Designing a minibinder for a phage lysozyme

The target is a lysozyme from an unclassified member of the Caudoviricetes, the tailed phages. Its sequence, which may cover just one domain, is: MKKTHIIVHCSDTPHSMKVTVGHLYQWHVVENGWSAIGYAYFIDQAGLTYKCRDLDGDGDVEDEIGAHARGFNRGSIGVCLEGRGTYTAEQLDALEFLLDDIRSRHGIPLDNVIGHRDVDPHKECPMMDVHKFVRRRG

The site is made mostly of loops, and the binder is a helical miniprotein of 76 residues that starts as: QSEKERLAEALFEAFANKDVEKALDTIEEIANVVYDDPEFLQAVSDRVIEDQKDDPEQAKLVAIAKDVFSAAYTSH

On the target, one loop presents Gly33, Trp34 and Ser35, another stretch supplies Arg53, Leu55 and Asp56, and a longer one runs from Glu64 to Arg74. The binder meets them mainly with its second and fourth helices. All structures and binding outcomes here are computed, not measured in an experiment.

Each round modifies the running best, and its replacements are carried forward only if predicted binding improves.

Round 1. Would L24D hurt how this binder sticks to the target?

Prediction: Yes, it's expected to hurt. Binder Leu24, on helix 2, rests against target Ile65 and Arg74. Aspartate touches both but forms no salt bridge, so it may bring a poorly compensated charge to a partly greasy spot. The backbone hydrogen bonds from binder Glu21 to target Arg74 and from binder Ser75 to target Lys123 also disappear.

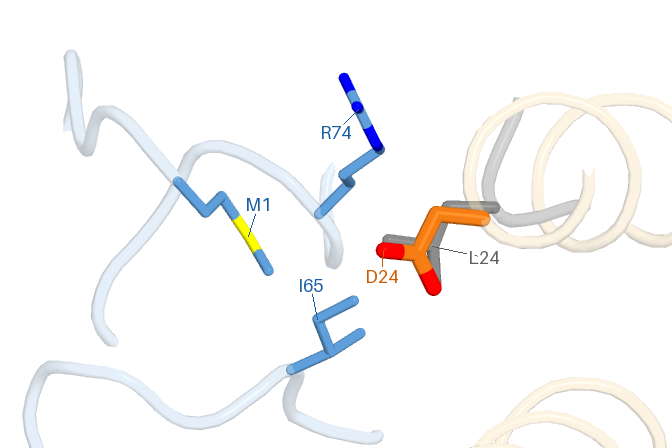
L24D beside target Met1, Ile65 and Arg74, with the old side chain in gray, the new one in orange and target residues in blue. Only one of the repeated predictions is pictured each time, with dashes for its possible hydrogen bonds; the text follows the consensus of the predictions, so the two can differ.

Round 2. Would one anticipate the variant with E28I and K60R to bind less well than the running best?

Prediction: Yes, much weaker binding is anticipated. Binder Glu28, on helix 2, hydrogen-bonds to the target backbone at Gly71, Asn73 and Arg74, while Lys60, on helix 4, pairs with target Asp56 and Glu64. The variant cannot be placed reliably on the target. Isoleucine's inability to make side-chain hydrogen bonds is a plausible cause, though the arginine could contribute.

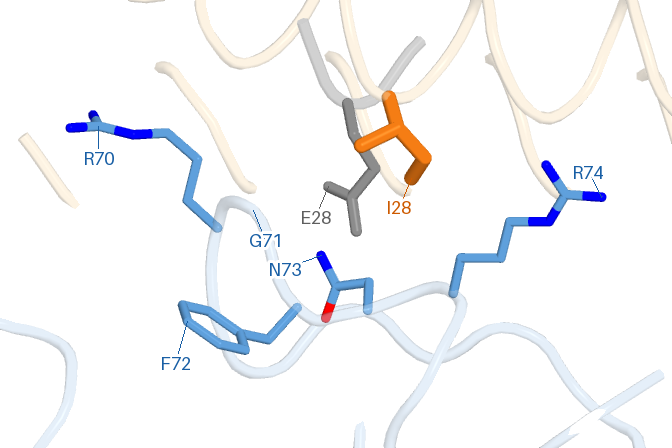
E28I with the target loop from Arg70 to Arg74.

Round 3. True or false: compared with the running best, D67A changes binding very little?

Prediction: False; modelled binding deteriorates sharply. Binder Asp67, on helix 4, lies against target Trp34, hydrogen-bonds to the backbone and side chain of Ser35, and forms a salt bridge with Arg53. Alanine can supply none of those polar links, which probably explains why no dependable binding arrangement emerges.

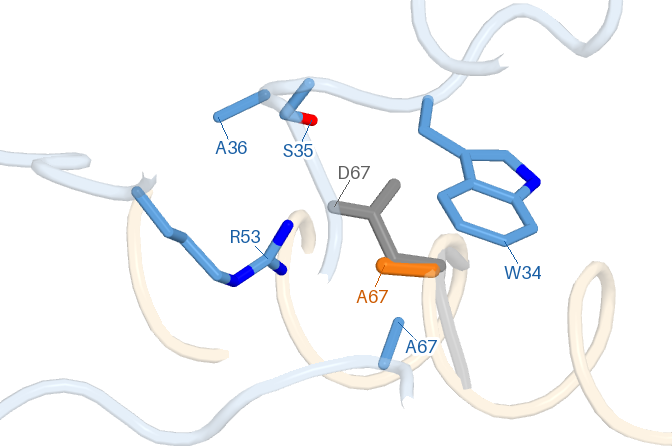
D67A, laid onto the earlier design's pose, with target Trp34, Ser35 and Arg53.

Round 4. Are Y35D and K66L tolerated together without loss of affinity?

Prediction: No, computed affinity drops. In a binder loop, Tyr35 leans on target Arg70, and aspartate turns this into a salt bridge. On helix 4, leucine gives up the hydrogen bonds that Lys66 makes to target Gly33 and Ser35. Target Arg70 also gains a bond to the backbone of binder Ala31 but loses touch with binder Ala72. The losses seem to outweigh the gains, although neither replacement is tested alone.

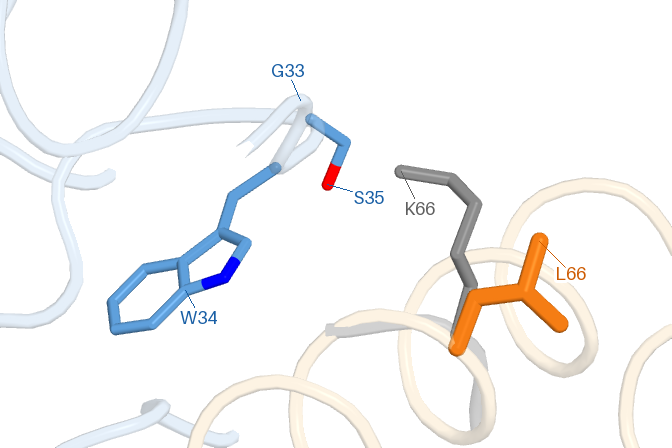
K66L with target Gly33, Trp34 and Ser35.

Round 5. How would you characterise the binding outcome of H76Q?

Prediction: Essentially unchanged binding is expected. His76, at the binder's C-terminus, only grazes target Arg70, and glutamine just brushes target Lys123. There appears to be little at stake in either contact.

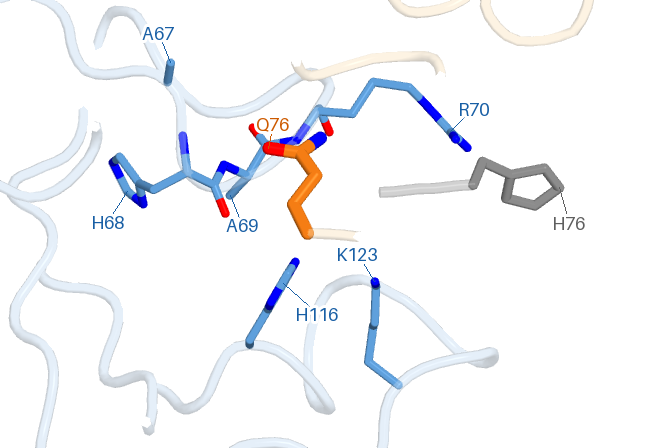
H76Q, with the old binder laid onto the new pose, near target Arg70, His116 and Lys123.

Round 6. Would K66P hurt the binder's hold on the target?

Prediction: Yes, it's predicted to hurt badly. The hydrogen bonds from binder Lys66 to target Gly33 and Ser35 are no longer available, and the binder's placement becomes uncertain. Proline also lacks the backbone NH that a helix relies on, so it may distort helix 4.

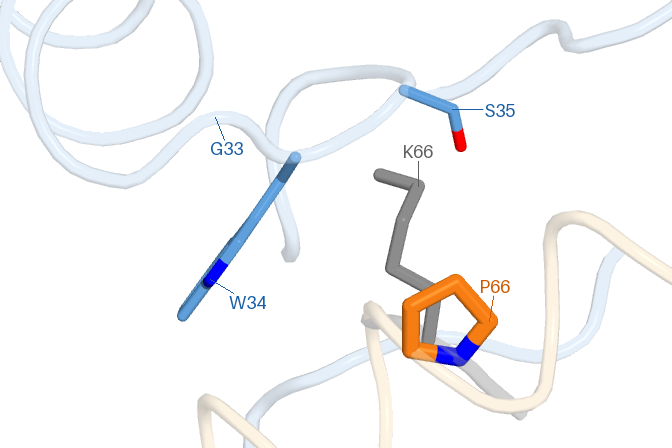
K66P beside target Gly33, Trp34 and Ser35.

Round 7. Would one anticipate the I64V variant to bind less well than the running best?

Prediction: No, comparable binding is anticipated. Binder Ile64, on helix 4, makes a hydrophobic contact with target Ile65. Valine is one carbon smaller but similarly branched, and it preserves that contact. With no clear gain, isoleucine stays.

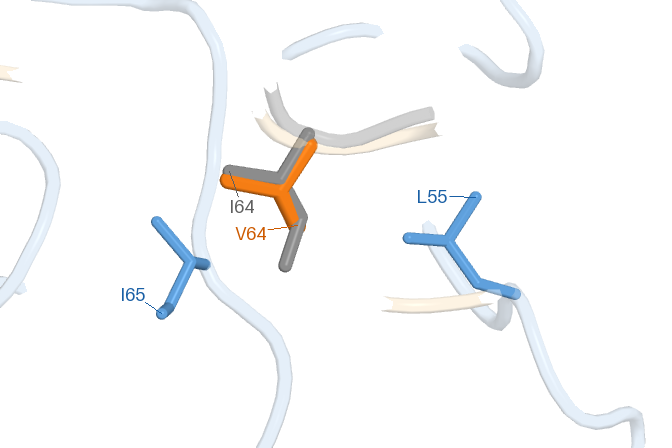
I64V with target Leu55 and Ile65.

Round 8. True or false: A63V together with S70K changes binding very little?

Prediction: False; predicted binding deteriorates greatly. On helix 4, binder Ala63 skims target Ser35, while binder Ser70 nestles against target Trp34 and hydrogen-bonds to it. The variant yields no trustworthy complex. Both new side chains are larger, so crowding at either position is possible.

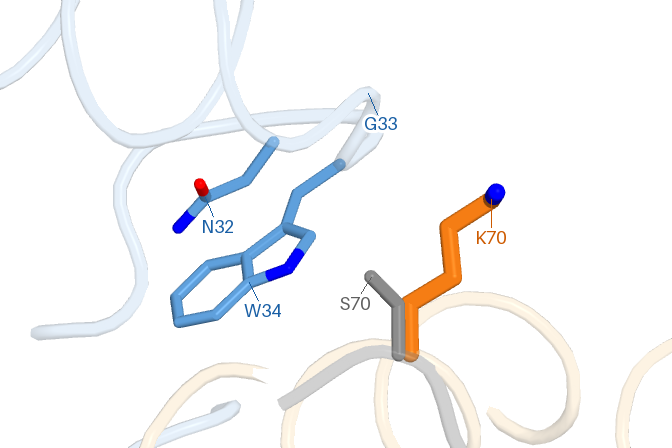
S70K with target Asn32, Gly33 and Trp34.

Round 9. Is L24E tolerated without loss of affinity?

Prediction: Yes, and modelled affinity even improves. Glutamate keeps leucine's contacts with target Ile65 and Arg74 and adds a salt bridge to Arg74, while binder Glu21 loses its own. Binder Lys60 and Ile64 also gain packing against target Asp56 and Leu55, respectively. Compared with the aspartate of round 1, the extra methylene probably lets the charge reach its partner. L24E joins the running best.

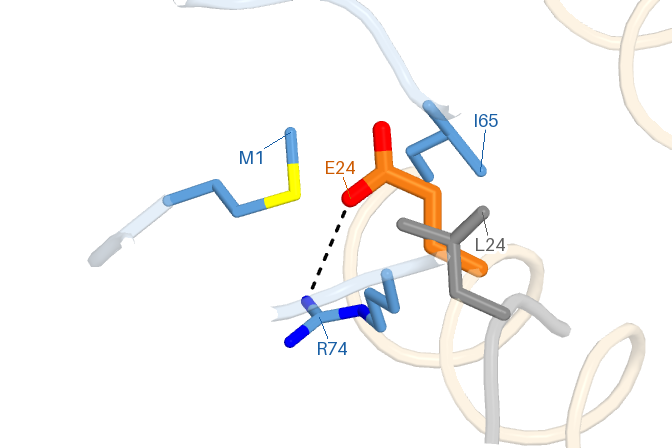
L24E with target Met1, Ile65 and Arg74.

Round 10. What is the binding outcome of S70T?

Prediction: Severely impaired binding is expected. Threonine still touches target Trp34 but, despite having a hydroxyl, loses serine's hydrogen bond to it. Binder Ala71 also parts from target Ala67. This suggests a fit too close to accept an extra methyl group.

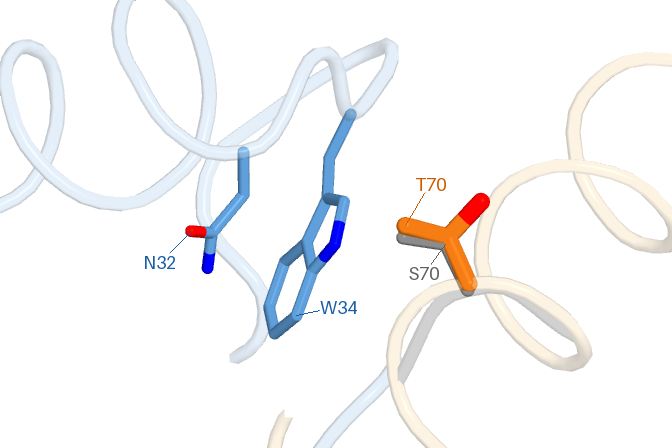
S70T with target Asn32 and Trp34.

Round 11. Would Y35H with F69L hurt how this binder sticks?

Prediction: No, the pair is actually predicted to help. Histidine lies against target Arg70 as tyrosine does, and position 69, on helix 4, has no lasting target contact before or after. The gains appear elsewhere: binder Ala63 meets target Leu55, binder His76 meets target Tyr39, and the backbone of binder Ala72 hydrogen-bonds to target Arg70. The binder may settle a little differently, through either replacement or both. Both are kept.

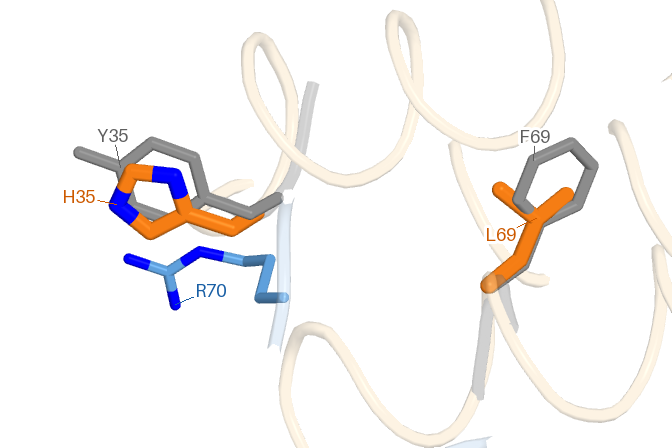
Y35H and F69L with target Arg70.

Round 12. Would one anticipate weaker binding from D25E combined with I30T?

Prediction: No; one would anticipate better binding. Both sit on helix 2. Glu25 retains aspartate's salt bridge to target Arg74 and now also packs against that residue, while position 30 makes no persistent target contact in either form. Binder Asp67 loses its hydrogen bond to the side chain of target Ser35. The longer acid may suit Arg74 better, but its effect cannot be separated from threonine's. Both enter the running best.

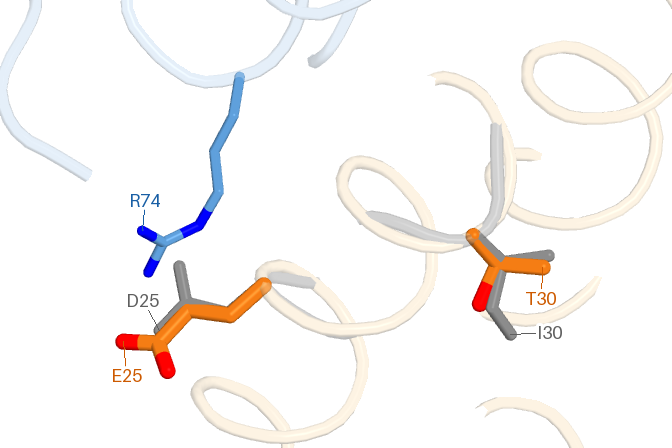
D25E and I30T with target Arg74.

Round 13. True or false: compared with the running best, E28Q changes binding very little?

Prediction: False; computed binding deteriorates steeply. Glutamine keeps the hydrogen bonds to the backbone of target Asn73 and Arg74 but loses those to the Gly71 backbone and the Asn73 side chain. Binder Glu25 also lets go of target Arg74. The loop seems to prefer a carboxylate, with both oxygens able to accept hydrogen bonds, over a neutral amide of similar size.

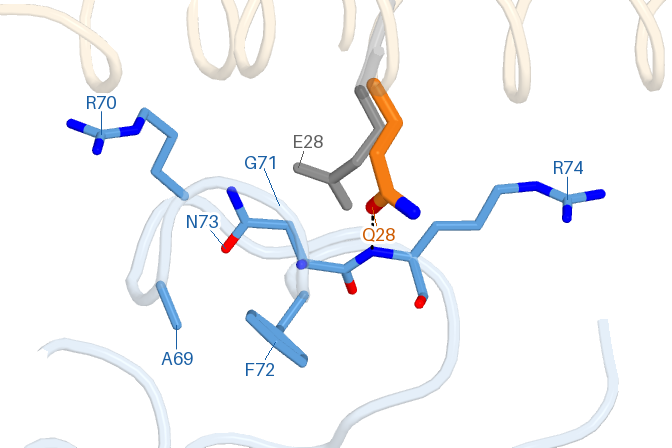
E28Q with the target loop from Ala69 to Arg74.

Round 14. Are I64V and S70V tolerated together without loss of affinity?

Prediction: No, a large loss of affinity is predicted. Binder Val64 still reaches target Ile65 but no longer Leu55. Binder Val70 touches target Trp34 without a hydrogen bond, and binder Ala71 again separates from target Ala67. The resemblance to round 10 points toward S70V, especially as I64V alone is neutral in round 7, though that earlier design has no Ile64 contact with target Leu55 to lose.

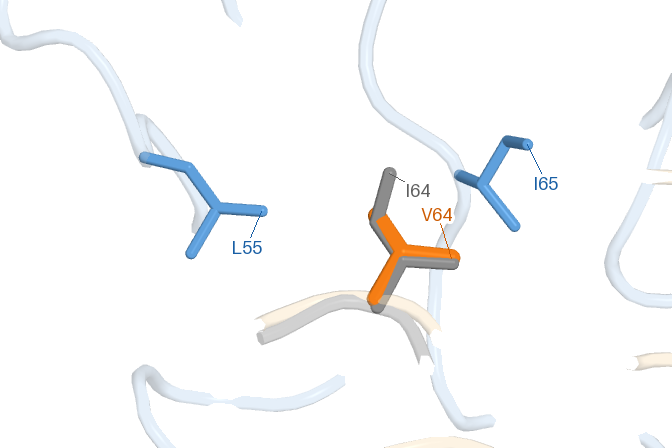
I64V beside target Leu55 and Ile65.

Round 15. How would you characterise the binding outcome of E28D?

Prediction: Impaired binding is expected. Aspartate keeps the charge and the hydrogen bond to the backbone of target Arg74, but loses those to Gly71 and Asn73. Binder Glu24 also stops packing against target Arg74. The shorter side chain probably cannot reach far enough into the loop, though the penalty is milder than glutamine's.

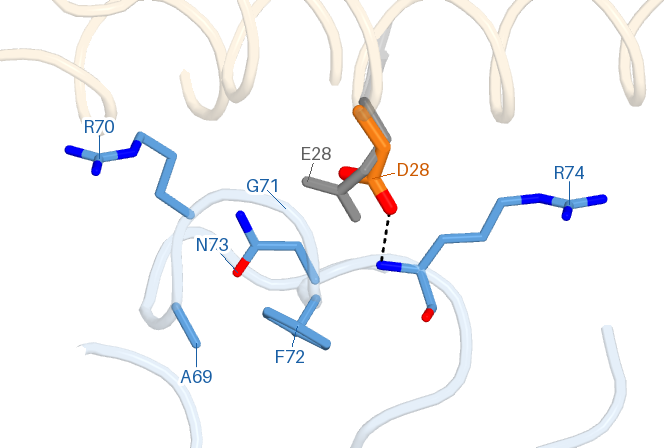
E28D with target residues Ala69 through Arg74.

Round 16. Would E24Q with S70V hurt the binder's grip on the target?

Prediction: Yes, it's predicted to hurt a great deal. The pair removes the charge behind binder Glu24's salt bridge to target Arg74 and the hydroxyl that binder Ser70 offers target Trp34. Either loss could matter, and the modelled complex is too uncertain to reveal new contacts.

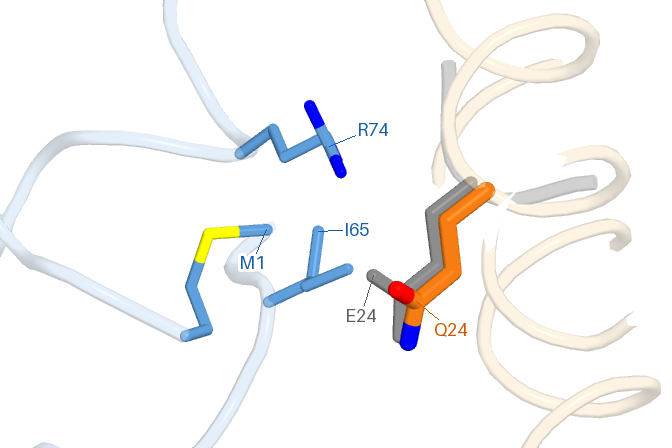
E24Q with target Met1, Ile65 and Arg74.

Round 17. Would one anticipate the variant with E24L and S75N to bind less well than the running best?

Prediction: Yes, weaker binding is anticipated. Restored Leu24 touches target Ile65 and Arg74, but the salt bridges to Arg74 from binder positions 24 and 25 both vanish. In the binder's tail, Ser75 makes a backbone hydrogen bond to target Asn32, whereas asparagine finds no stable partner. The result agrees with round 9, though S75N may share responsibility.

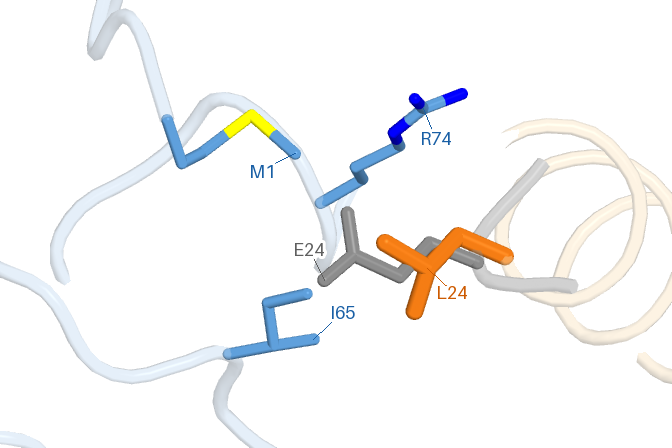
E24L with target Met1, Ile65 and Arg74.

Round 18. True or false: on the current running best, H76Q changes binding very little?

Prediction: True, little change is expected. Binder His76 now rests against target His28 and Tyr39, and glutamine trades this for a glancing contact with target Arg70. The contacts alone do not explain why the trade costs so little.

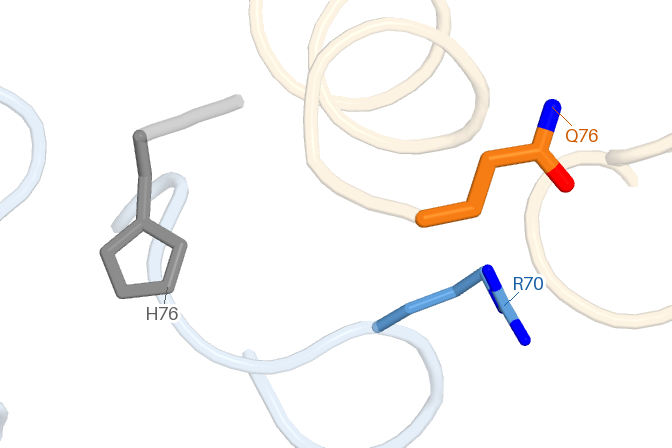
H76Q near target Arg70, with the old binder laid onto the new pose.

Round 19. Are E21Q and E28M tolerated together without loss of affinity?

Prediction: No, predicted affinity falls a long way. Binder Glu21, on helix 2, has only marginal contact with target Arg74 by now, whereas Glu28 is hydrogen-bonded into the target loop. No convincing bound position is found for the variant. Nonpolar methionine is the likelier cause, given the other results at position 28, but it is not tested alone.

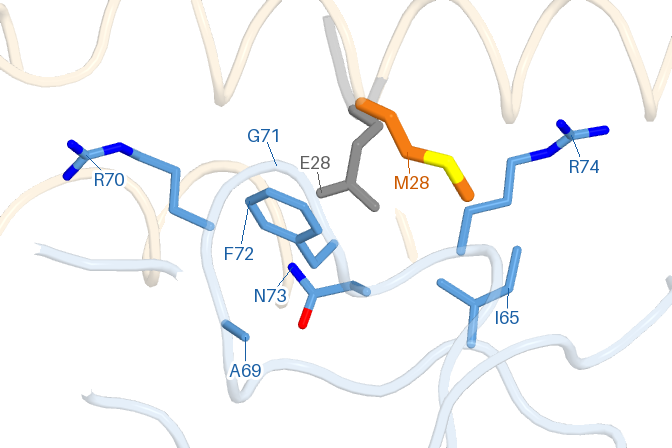
E28M, laid onto the earlier design's pose, with target Ile65 and Ala69 through Arg74.

The overall best is the design from round 12, carrying L24E, D25E, I30T, Y35H and F69L. It is predicted to bind far better than the start, and its interface is modelled with confidence. Its sequence is: QSEKERLAEALFEAFANKDVEKAEETIEETANVVHDDPEFLQAVSDRVIEDQKDDPEQAKLVAIAKDVLSAAYTSH

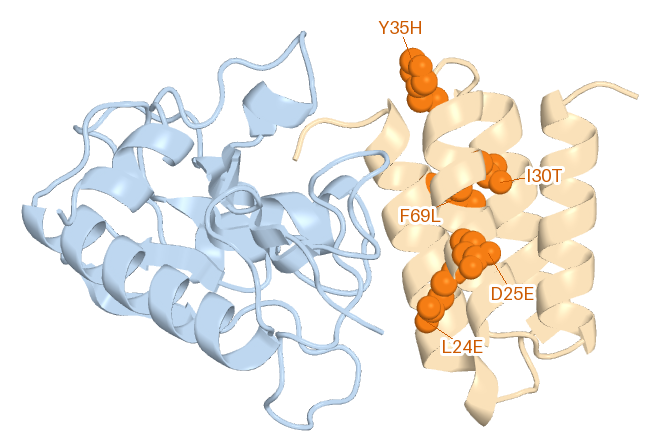
The whole final complex, with the target in pale blue, the binder in pale orange and side chains that differ from the start as orange spheres.

So what does this target want from a binder? On helix 2, the predictions favor glutamates. Glu28 appears to need both its charge and its length to engage the target loop from Gly71 to Arg74. Glu24 and Glu25 combine packing with salt bridges to target Arg74, although only Glu24 shows its benefit in isolation.

On helix 4, they favor Asp67 facing target Ser35 and Arg53, and the small hydroxyl side chain of Ser70 facing target Trp34. Binder Lys60 and Lys66 supply further polar links, and a branched hydrophobic residue at position 64 suits target Ile65. Binder His35 and Leu69 are supported only as a pair, as are Glu25 and Thr30, while position 76 accepts histidine or glutamine.

The predictions argue against aspartate at binder position 24, a shorter or uncharged side chain at 28, proline at 66, removing the acid at 67, and added bulk at 70, where even threonine carries a large modelled cost.